Minibinder designs against a Planctomycetaceae STAS domain-containing protein

The target was a STAS domain-containing protein from Planctomycetaceae.

Target sequence: MAPTKKPDILTQDGVTIVEFGPTFERISEDSIPAASEALIQAAGGENSKVVIDLSQTQFFGSSFIEALFRGWNKLKTRPDAAFVLCGLTDYCREVLEVTNLNRLWPTYPDRATAINALAKPT

Starting binder sequence: SDDDEEEELIRLLIAFLRLVERFIEIFDDNIDELIEVYEPMPENSDNPRVNRALERVLRKLRRKRNR

Computed backbone of the complex, before any changes:
């Protein structure tokens, strides 16, 4: 039962969740192909609402930011699209603030809050 | 330390700005968004390396938008 080297893609309440598990504590260059593939797959999947769960991630760099843009670009042309982050540690939150990209992608404290914000009440 | 973390964050910002400048075609669908994100930032930065990188990327983004 070793942790996978691929992010998990889950569905809950009409929202796609991309979960970066414990093997993504540091998203280094060798992790980018798997991260990018997962983000692209999620953006093209069943749901137009995507939550990116980074609660187990302590570090990422500019290549991961590029991967986020690639996933966002695939998603953002769809009706009612949403691309949000959750669970950011202090460092990862500062990365988004320093790059000013927190103006582009909403962030939430945890997965449950993000899902509730994106799910359509009926 | 706080000084080491701040320097690492500045290096990350510069690396991303240089990536956008060098590989602008990757960001063809983000031209307007990136201009809006980065146009206000020179007023908030005293770092000459950051300001130079911002100036270069904004010039290239604006040229791309005007084509």
């Amino acid at each position: 039962m070793a942790p996978t080297k691929k992010p998990d893609i889950l569905t809950q309440d009409g929202v796609t969740i991309v979960e970066f598990g414990p093997t993504f504590e540091r998203i280094s260059e060798d992790s980018i192909p798997a991260a990018s593939e997962a983000l692209i797959q999620a953006a093209g999947g069943e749901n137009s609402k995507v939550v990116i769960d980074l609660s187990q991630t302590q570090f990422f760099g500019s290549s991961f930011i590029e991967a986020l843009f690639r996933g966002w670009n695939k998603l953002k042309t769809r009706p009612d699209a949403a691309f949000v982050l959750c669970g950011l540690t202090d460092y990862c939150r500062e990365v988004l603030e320093v790059t000013n990209l927190n103006r582009l992608w909403p962030t939430y404290p945890d997965r449950a809050t993000a899902i509730n914000a994106l799910a359509k009440p009926t | 330390s706080d000084d080491d973390e701040e320097e690492e964050l500045i290096r990350l910002l510069i690396a991303f700005l240089r990536l956008v400048e060098r590989f602008i075609e990757i960001f063809d669908d983000n031209i307007d968004e990136l201009i809006e994100v980065y146009e206000p930032m020179p007023e908030n930065s005293d770092n000459p390396r950051v300001n130079r990188a911002l100036e270069r990327v904004l010039r290239k983004l604006r040229r791309k938008r005007n084509r």

All structures and outcomes described here are computed predictions, and none rests on a binding measurement.

The first design combined E8N and M41I, and it scored far below the starting binder. In the binder's first helix, E8 had grazed target F59 and Y91, while asparagine brushed only Y91. In the second helix, isoleucine lay against target N100 just as methionine had. These small differences did not explain so large a drop.

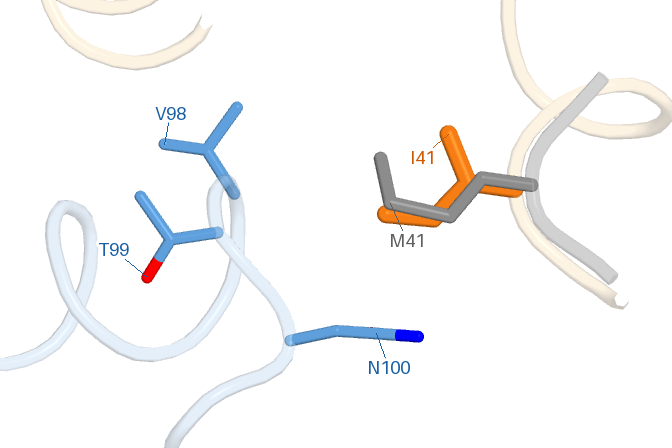
M41I is shown near target V98, T99 and N100, with the old side chain gray, the new one orange and the target's residues blue. The close-ups each come from a single predicted structure, whose polar contacts are dashed; the text counts only contacts that most of the models share.

With E5K and F27R, the design fell far below the start. Binder E5 had rested on target Y91, close to the like charge of E94, and F27, in the loop after the first helix, had lain against target F69. The new binder could not be placed reliably. Lysine might have suited E94, but any benefit may have been outweighed by putting charged arginine beside a hydrophobic ring.

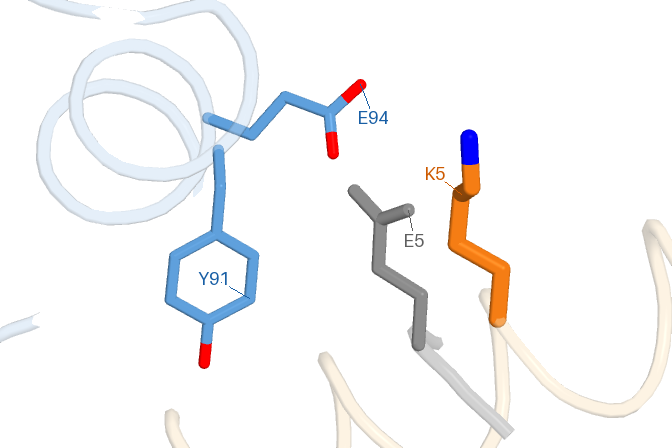
E5K is shown with target Y91 and E94.

E36W and Y38L, both in the second helix, together scored below the start. Tryptophan turned a glancing contact with target R103 into packing against R103 and L104, with a backbone hydrogen bond to R103. Binder Y38 had touched target T99 and hydrogen-bonded to its backbone, whereas leucine, which has no side-chain donor, kept no consistent contact. That loss may have cost more than the tryptophan added.

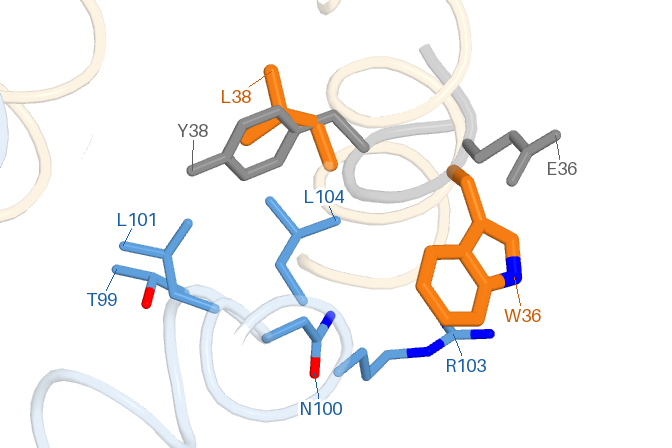
E36W and Y38L are shown with target T99, N100, L101, R103 and L104.

Pairing N30A with M41E gave a design far below the start. The binder's loop residue N30 had leaned on target F69 and hydrogen-bonded to N73, and M41 had met target N100. No dependable arrangement of the complex emerged. Alanine cannot make that side-chain bond and glutamate puts a charge in place of a nonpolar contact, so either could have contributed.

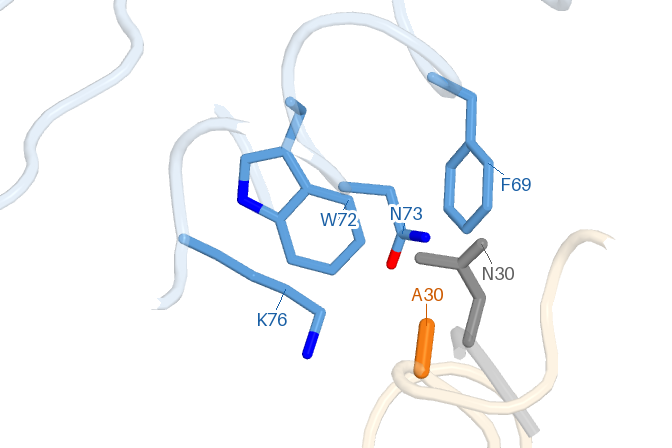
N30A is shown with target F69, W72, N73 and K76.

The design carrying L19I and E36N also scored below the start. In the first helix, isoleucine kept the leucine's contact with target E66 and added S62, while N36 gained a backbone hydrogen bond to target R103. These apparent gains left the decline unexplained.

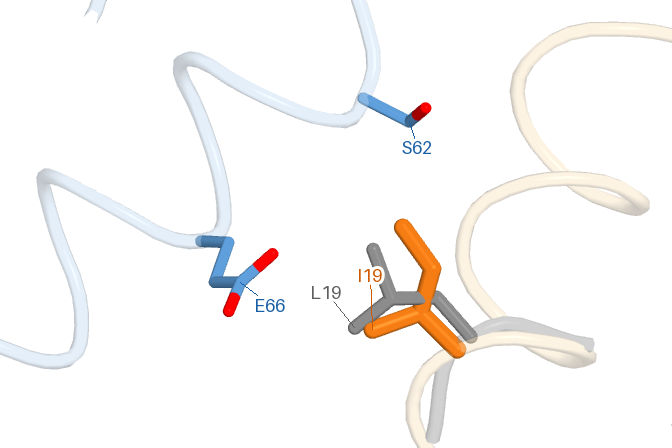
L19I is shown with target S62 and E66.

N30L with L34W came in far below the start. Both original binder residues had touched target F69, with L34 reaching it from the second helix, and the new design's position on the target was uncertain. Leucine gave up the ability to hydrogen-bond to N73, and tryptophan may have crowded F69.

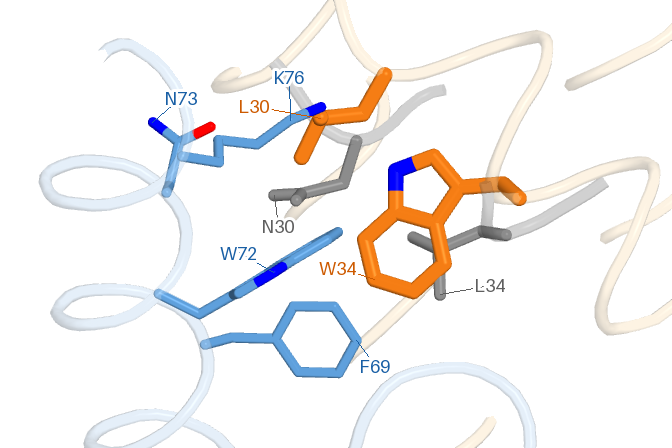
N30L and L34W are shown with target F69, W72, N73 and K76.

L12Y and E33Q scored below the start. Binder L12, in the first helix, had touched target G61 and V95. Tyrosine extended this to F60, S62 and I65 and hydrogen-bonded to the backbone from F60 to S62. In the second helix, E33 had formed a salt bridge with target K76 and touched L104, while glutamine made a neutral hydrogen bond to K76 and lay against W72. Losing the charge pair may have offset the tyrosine's gains, as may the loss of binder E5's contact with Y91 and L19's with E66.

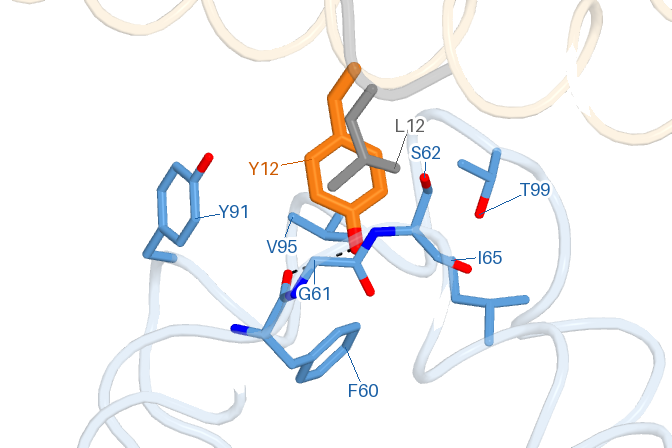
L12Y is shown with target F60, G61, S62, I65, Y91, V95 and T99.

Shrinking two first-helix residues through L12G and L13V put the design far below the start. The leucines had covered target G61, V95, V98 and T99, and without them the binder had no well-defined placement. Both substitutions removed hydrophobic bulk and introduced residues less favorable to a helix, so packing and folding may each have suffered.

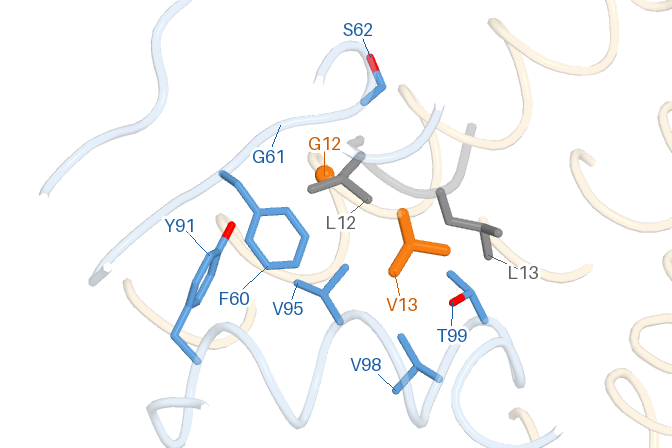
L12G and L13V are shown with target F60, G61, S62, Y91, V95, V98 and T99.

When L19I was combined with Y38F, the design scored far below the start. Isoleucine again touched target S62 and E66. Phenylalanine, lacking the tyrosine hydroxyl, lost the hydrogen bond to the T99 backbone and lay against target L101, while binder E5 and L9 lost touch with Y91. Together with Y38L, this suggested a need for a donor at position 38, although neither substitution was tested alone.

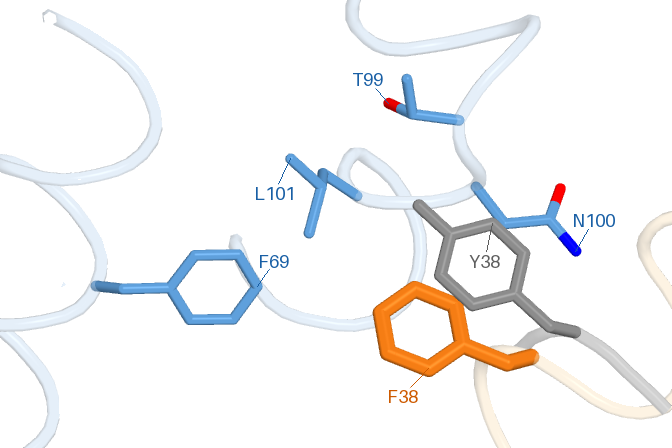
Y38F is shown with target F69, T99, N100 and L101.

L13I and L34V likewise landed far below the start. Binder L13 had rested on target V98 and T99, and L34 on F69, but the new complex was too uncertain to assign contacts. Isoleucine and valine branch next to the backbone, which may have suited these helical sites less well than leucine.

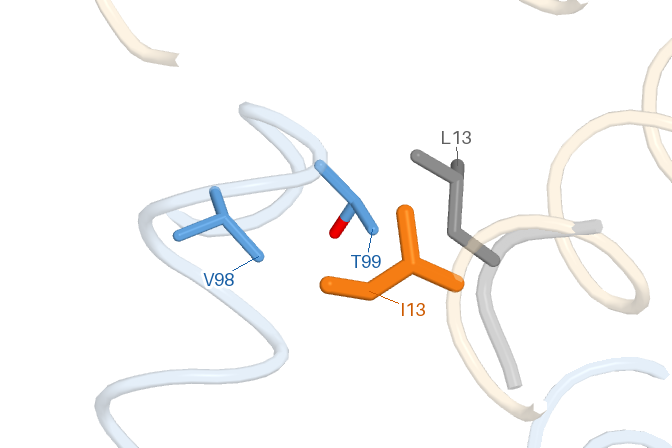
L13I is shown with target V98 and T99.

The single substitution L17V scored far below the start. This first-helix leucine had made no sustained contact with the target, yet the valine design could not be positioned with confidence. The contacts offered no explanation, though L17 may have supported the binder's own fold.

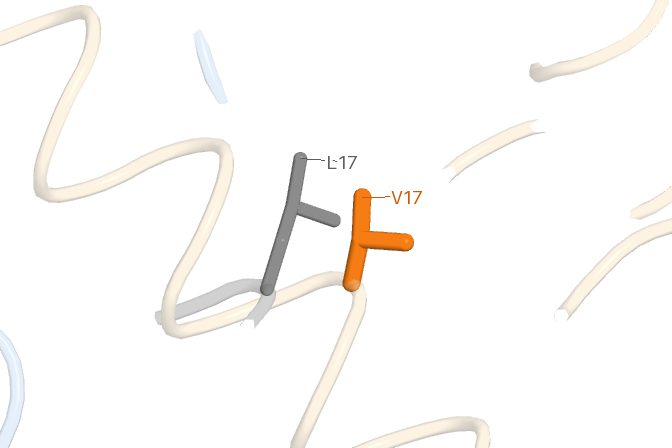
L17V is shown with no target residue close enough to be drawn.

On its own, E33L dropped the design far below the start. Leucine touched target W72 but gave up the salt bridge to K76 and the contact with L104, and binder Y38 no longer lay against T99. Read alongside E33Q, this suggested that a negative charge facing K76 was worth more than a nonpolar contact with W72.

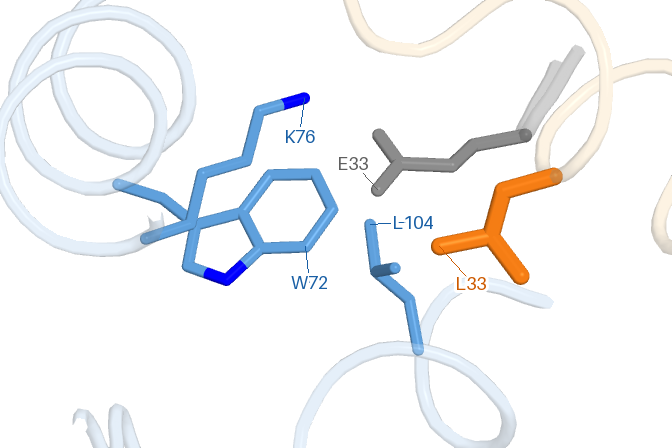
E33L is shown with target W72, K76 and L104.

A design with L9Y and N30S scored far below the start. Binder L9, in the first helix, had nestled among target Y91, E94, V95 and V98, and the altered binder found no convincing placement. Tyrosine may have been too large for that site, and serine too short to reproduce N30's contacts with F69 and N73.

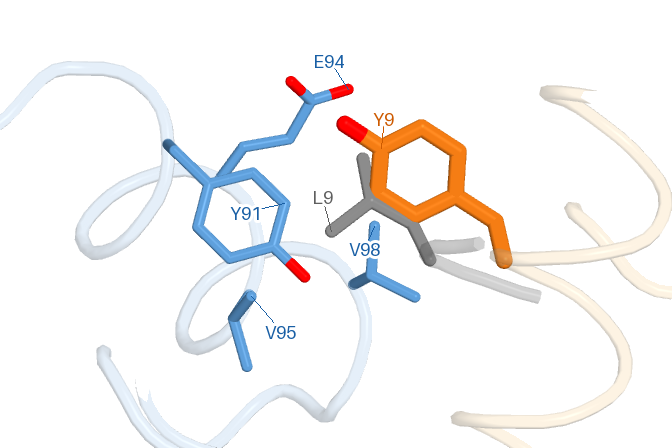
L9Y is shown with target Y91, E94, V95 and V98.

L9I alone also fell far below the start. The leucine's contacts with target Y91, E94, V95 and V98 gave way to an unreliable model of the complex. Since isoleucine has the same size and similar hydrophobicity, leucine's shape or its greater preference for a helix probably mattered here.

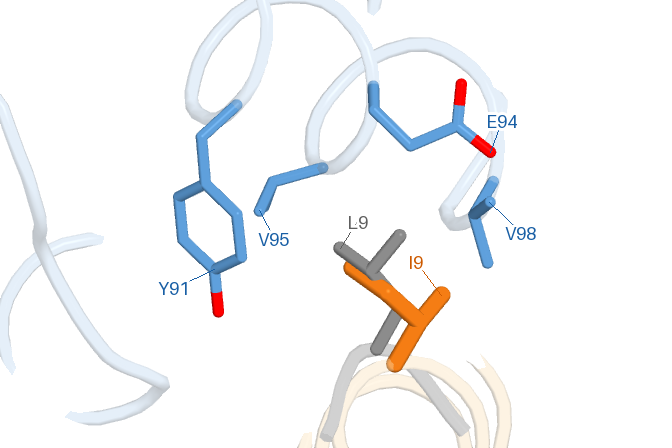
L9I is shown with target Y91, E94, V95 and V98.

L19F and Y38W scored above the start, and this became the best design so far. Binder F19 kept the contact with target E66, and W38 kept the hydrogen bond to the T99 backbone. Tryptophan's ring NH can donate such a bond, which the leucine and phenylalanine tried there could not. The contacts did not reveal the source of the gain or which substitution supplied it. Both were carried forward.

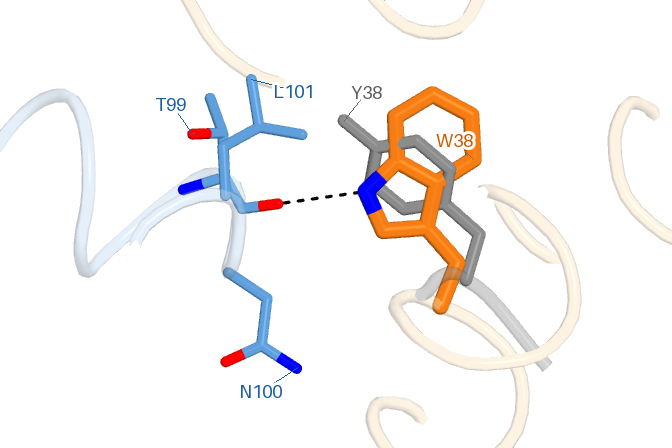
Y38W is shown with target T99, N100 and L101.

Adding I26N and N30D gave a design about level with the best design so far. In the binder's loop, I26 had by now only skimmed target E66, and asparagine skimmed N73 instead. D30 exchanged the contacts with F69 and N73 for a salt bridge to target K76, while binder E33 lost its own bridge to K76 and D29 its backbone hydrogen bond. The lysine seemed to have simply changed partners, and neither substitution was kept.

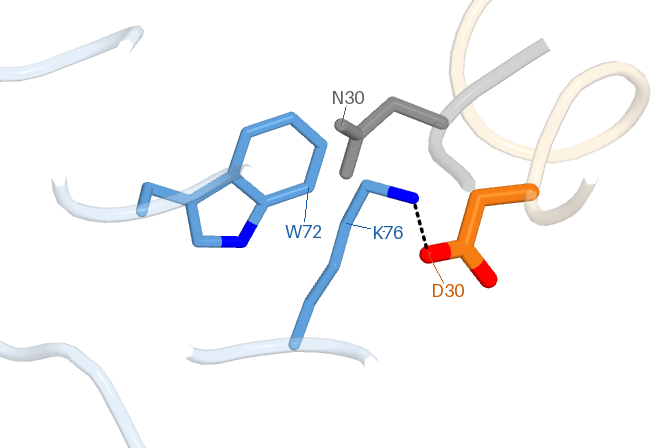
N30D is shown with target W72 and K76, with the old binder laid onto the new pose.

I26A by itself scored above the best design so far and was retained. Alanine settled against target E66, which isoleucine had hardly reached. Binder F27 also gained contact with E66, F19 reached S62, and F16 gained L101 while leaving F69. The small side chain may have let the loop sit closer to the target than isoleucine or asparagine allowed.

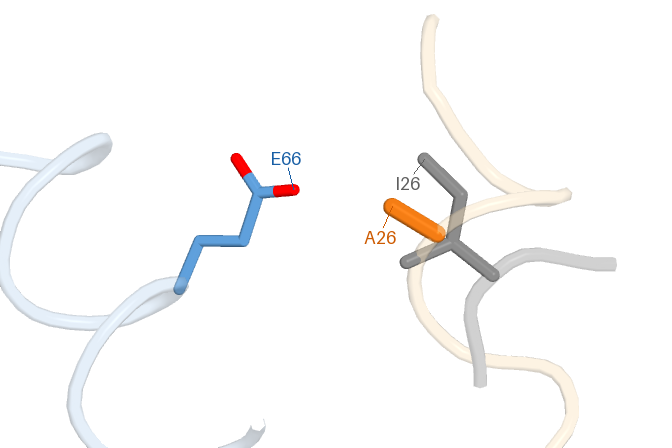
I26A is shown with target E66.

With E8R and P42L added, the design scored above the I26A design and replaced it as the best design so far. Binder E8 had only brushed target Y91, whereas arginine formed a salt bridge with E94, although L12 lost contact with V95. Neither proline nor leucine at position 42 made lasting contact with the target, but removing proline may have steadied the second helix. Either substitution could have produced the gain, and both were kept.

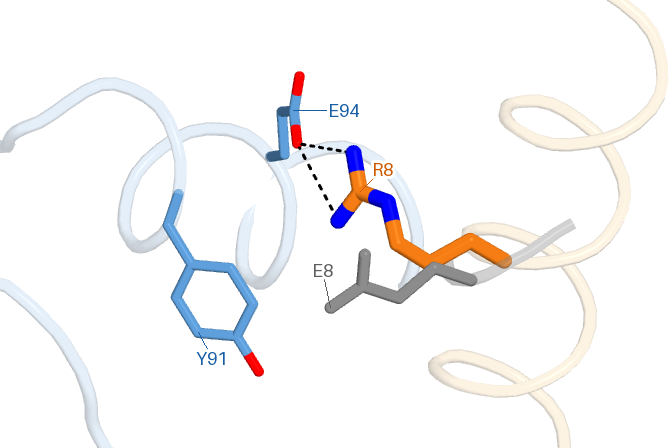
E8R is shown with target Y91 and E94.

L13I with F16I scored below the best design so far, and the pair was dropped. Binder I13 still touched target V98 and T99. Also in the first helix, F16 had spanned target S62, I65, T99 and L101, but isoleucine reached only S62 and I65. Binder L9 and L12 gained contact with V95, while R8 lost its salt bridge and M41 left N100. The smaller residue at 16 may have underfilled its site, though L13I could have shared the cost.

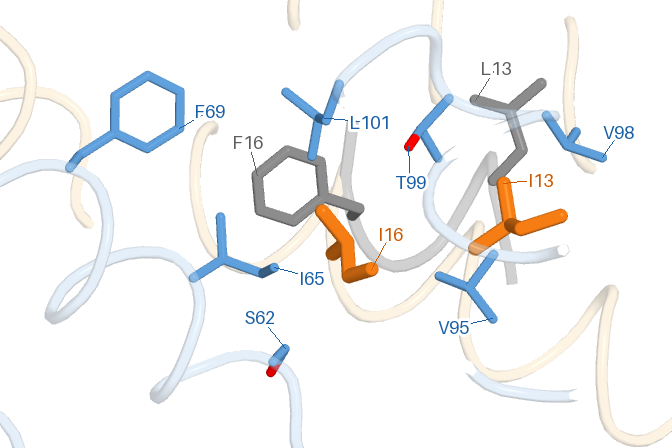
F16I and L13I are shown with target S62, I65, F69, V95, V98, T99 and L101.

The best design overall carried E8R, L19F, I26A, Y38W and P42L. It scored far above the start, and its interface was predicted with confidence.

Final binder sequence: SDDDEEERLIRLLIAFLRFVERFIEAFDDNIDELIEVWEPMLENSDNPRVNRALERVLRKLRRKRNR

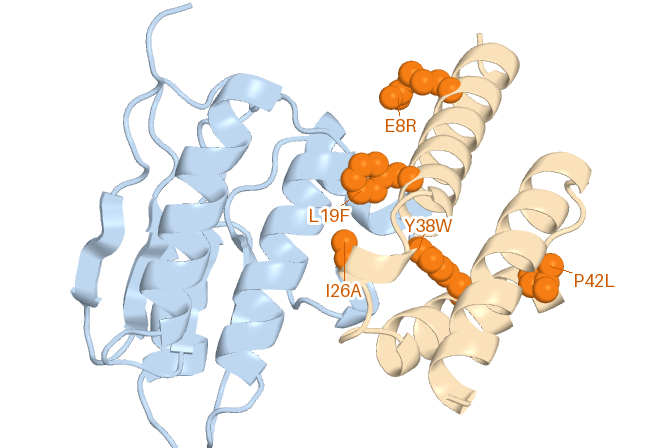
The whole final complex is shown with the target pale blue, the binder pale orange and the side chains that differ from the start as orange spheres.

Against this target, the predictions favored a hydrophobic face on the binder's first helix, with L9 against target E94, L12 against Y91, L13 against V98 and T99, F16 across S62, I65, T99 and L101, and F19 beside S62 and E66. They favored a small residue at binder position 26, with F27, N30 and L34 gathered around target F69 and V37 and M41 beside N100. The preferred polar partners were an acid for target K76, supplied by E33, and a hydrogen-bond donor for the T99 backbone, supplied by W38. N30 also bonded to target N73, though a design with aspartate there held level. An arginine at 8 facing E94 and a leucine at 42 were favored as a pair.

The clearest things to avoid, from single substitutions, were isoleucine at binder position 9, valine at 17 and leucine at 33. Paired substitutions argued more tentatively against shrinking or reshaping the nonpolar residues at 12, 13, 16 and 34, placing arginine at 27, or removing the donor at 38. Extra contacts at 12 or 36 did not make up for the other changes in their designs, so the predictions favored preserving these polar pairings and the fit of the hydrophobic side chains over simply touching more of the target.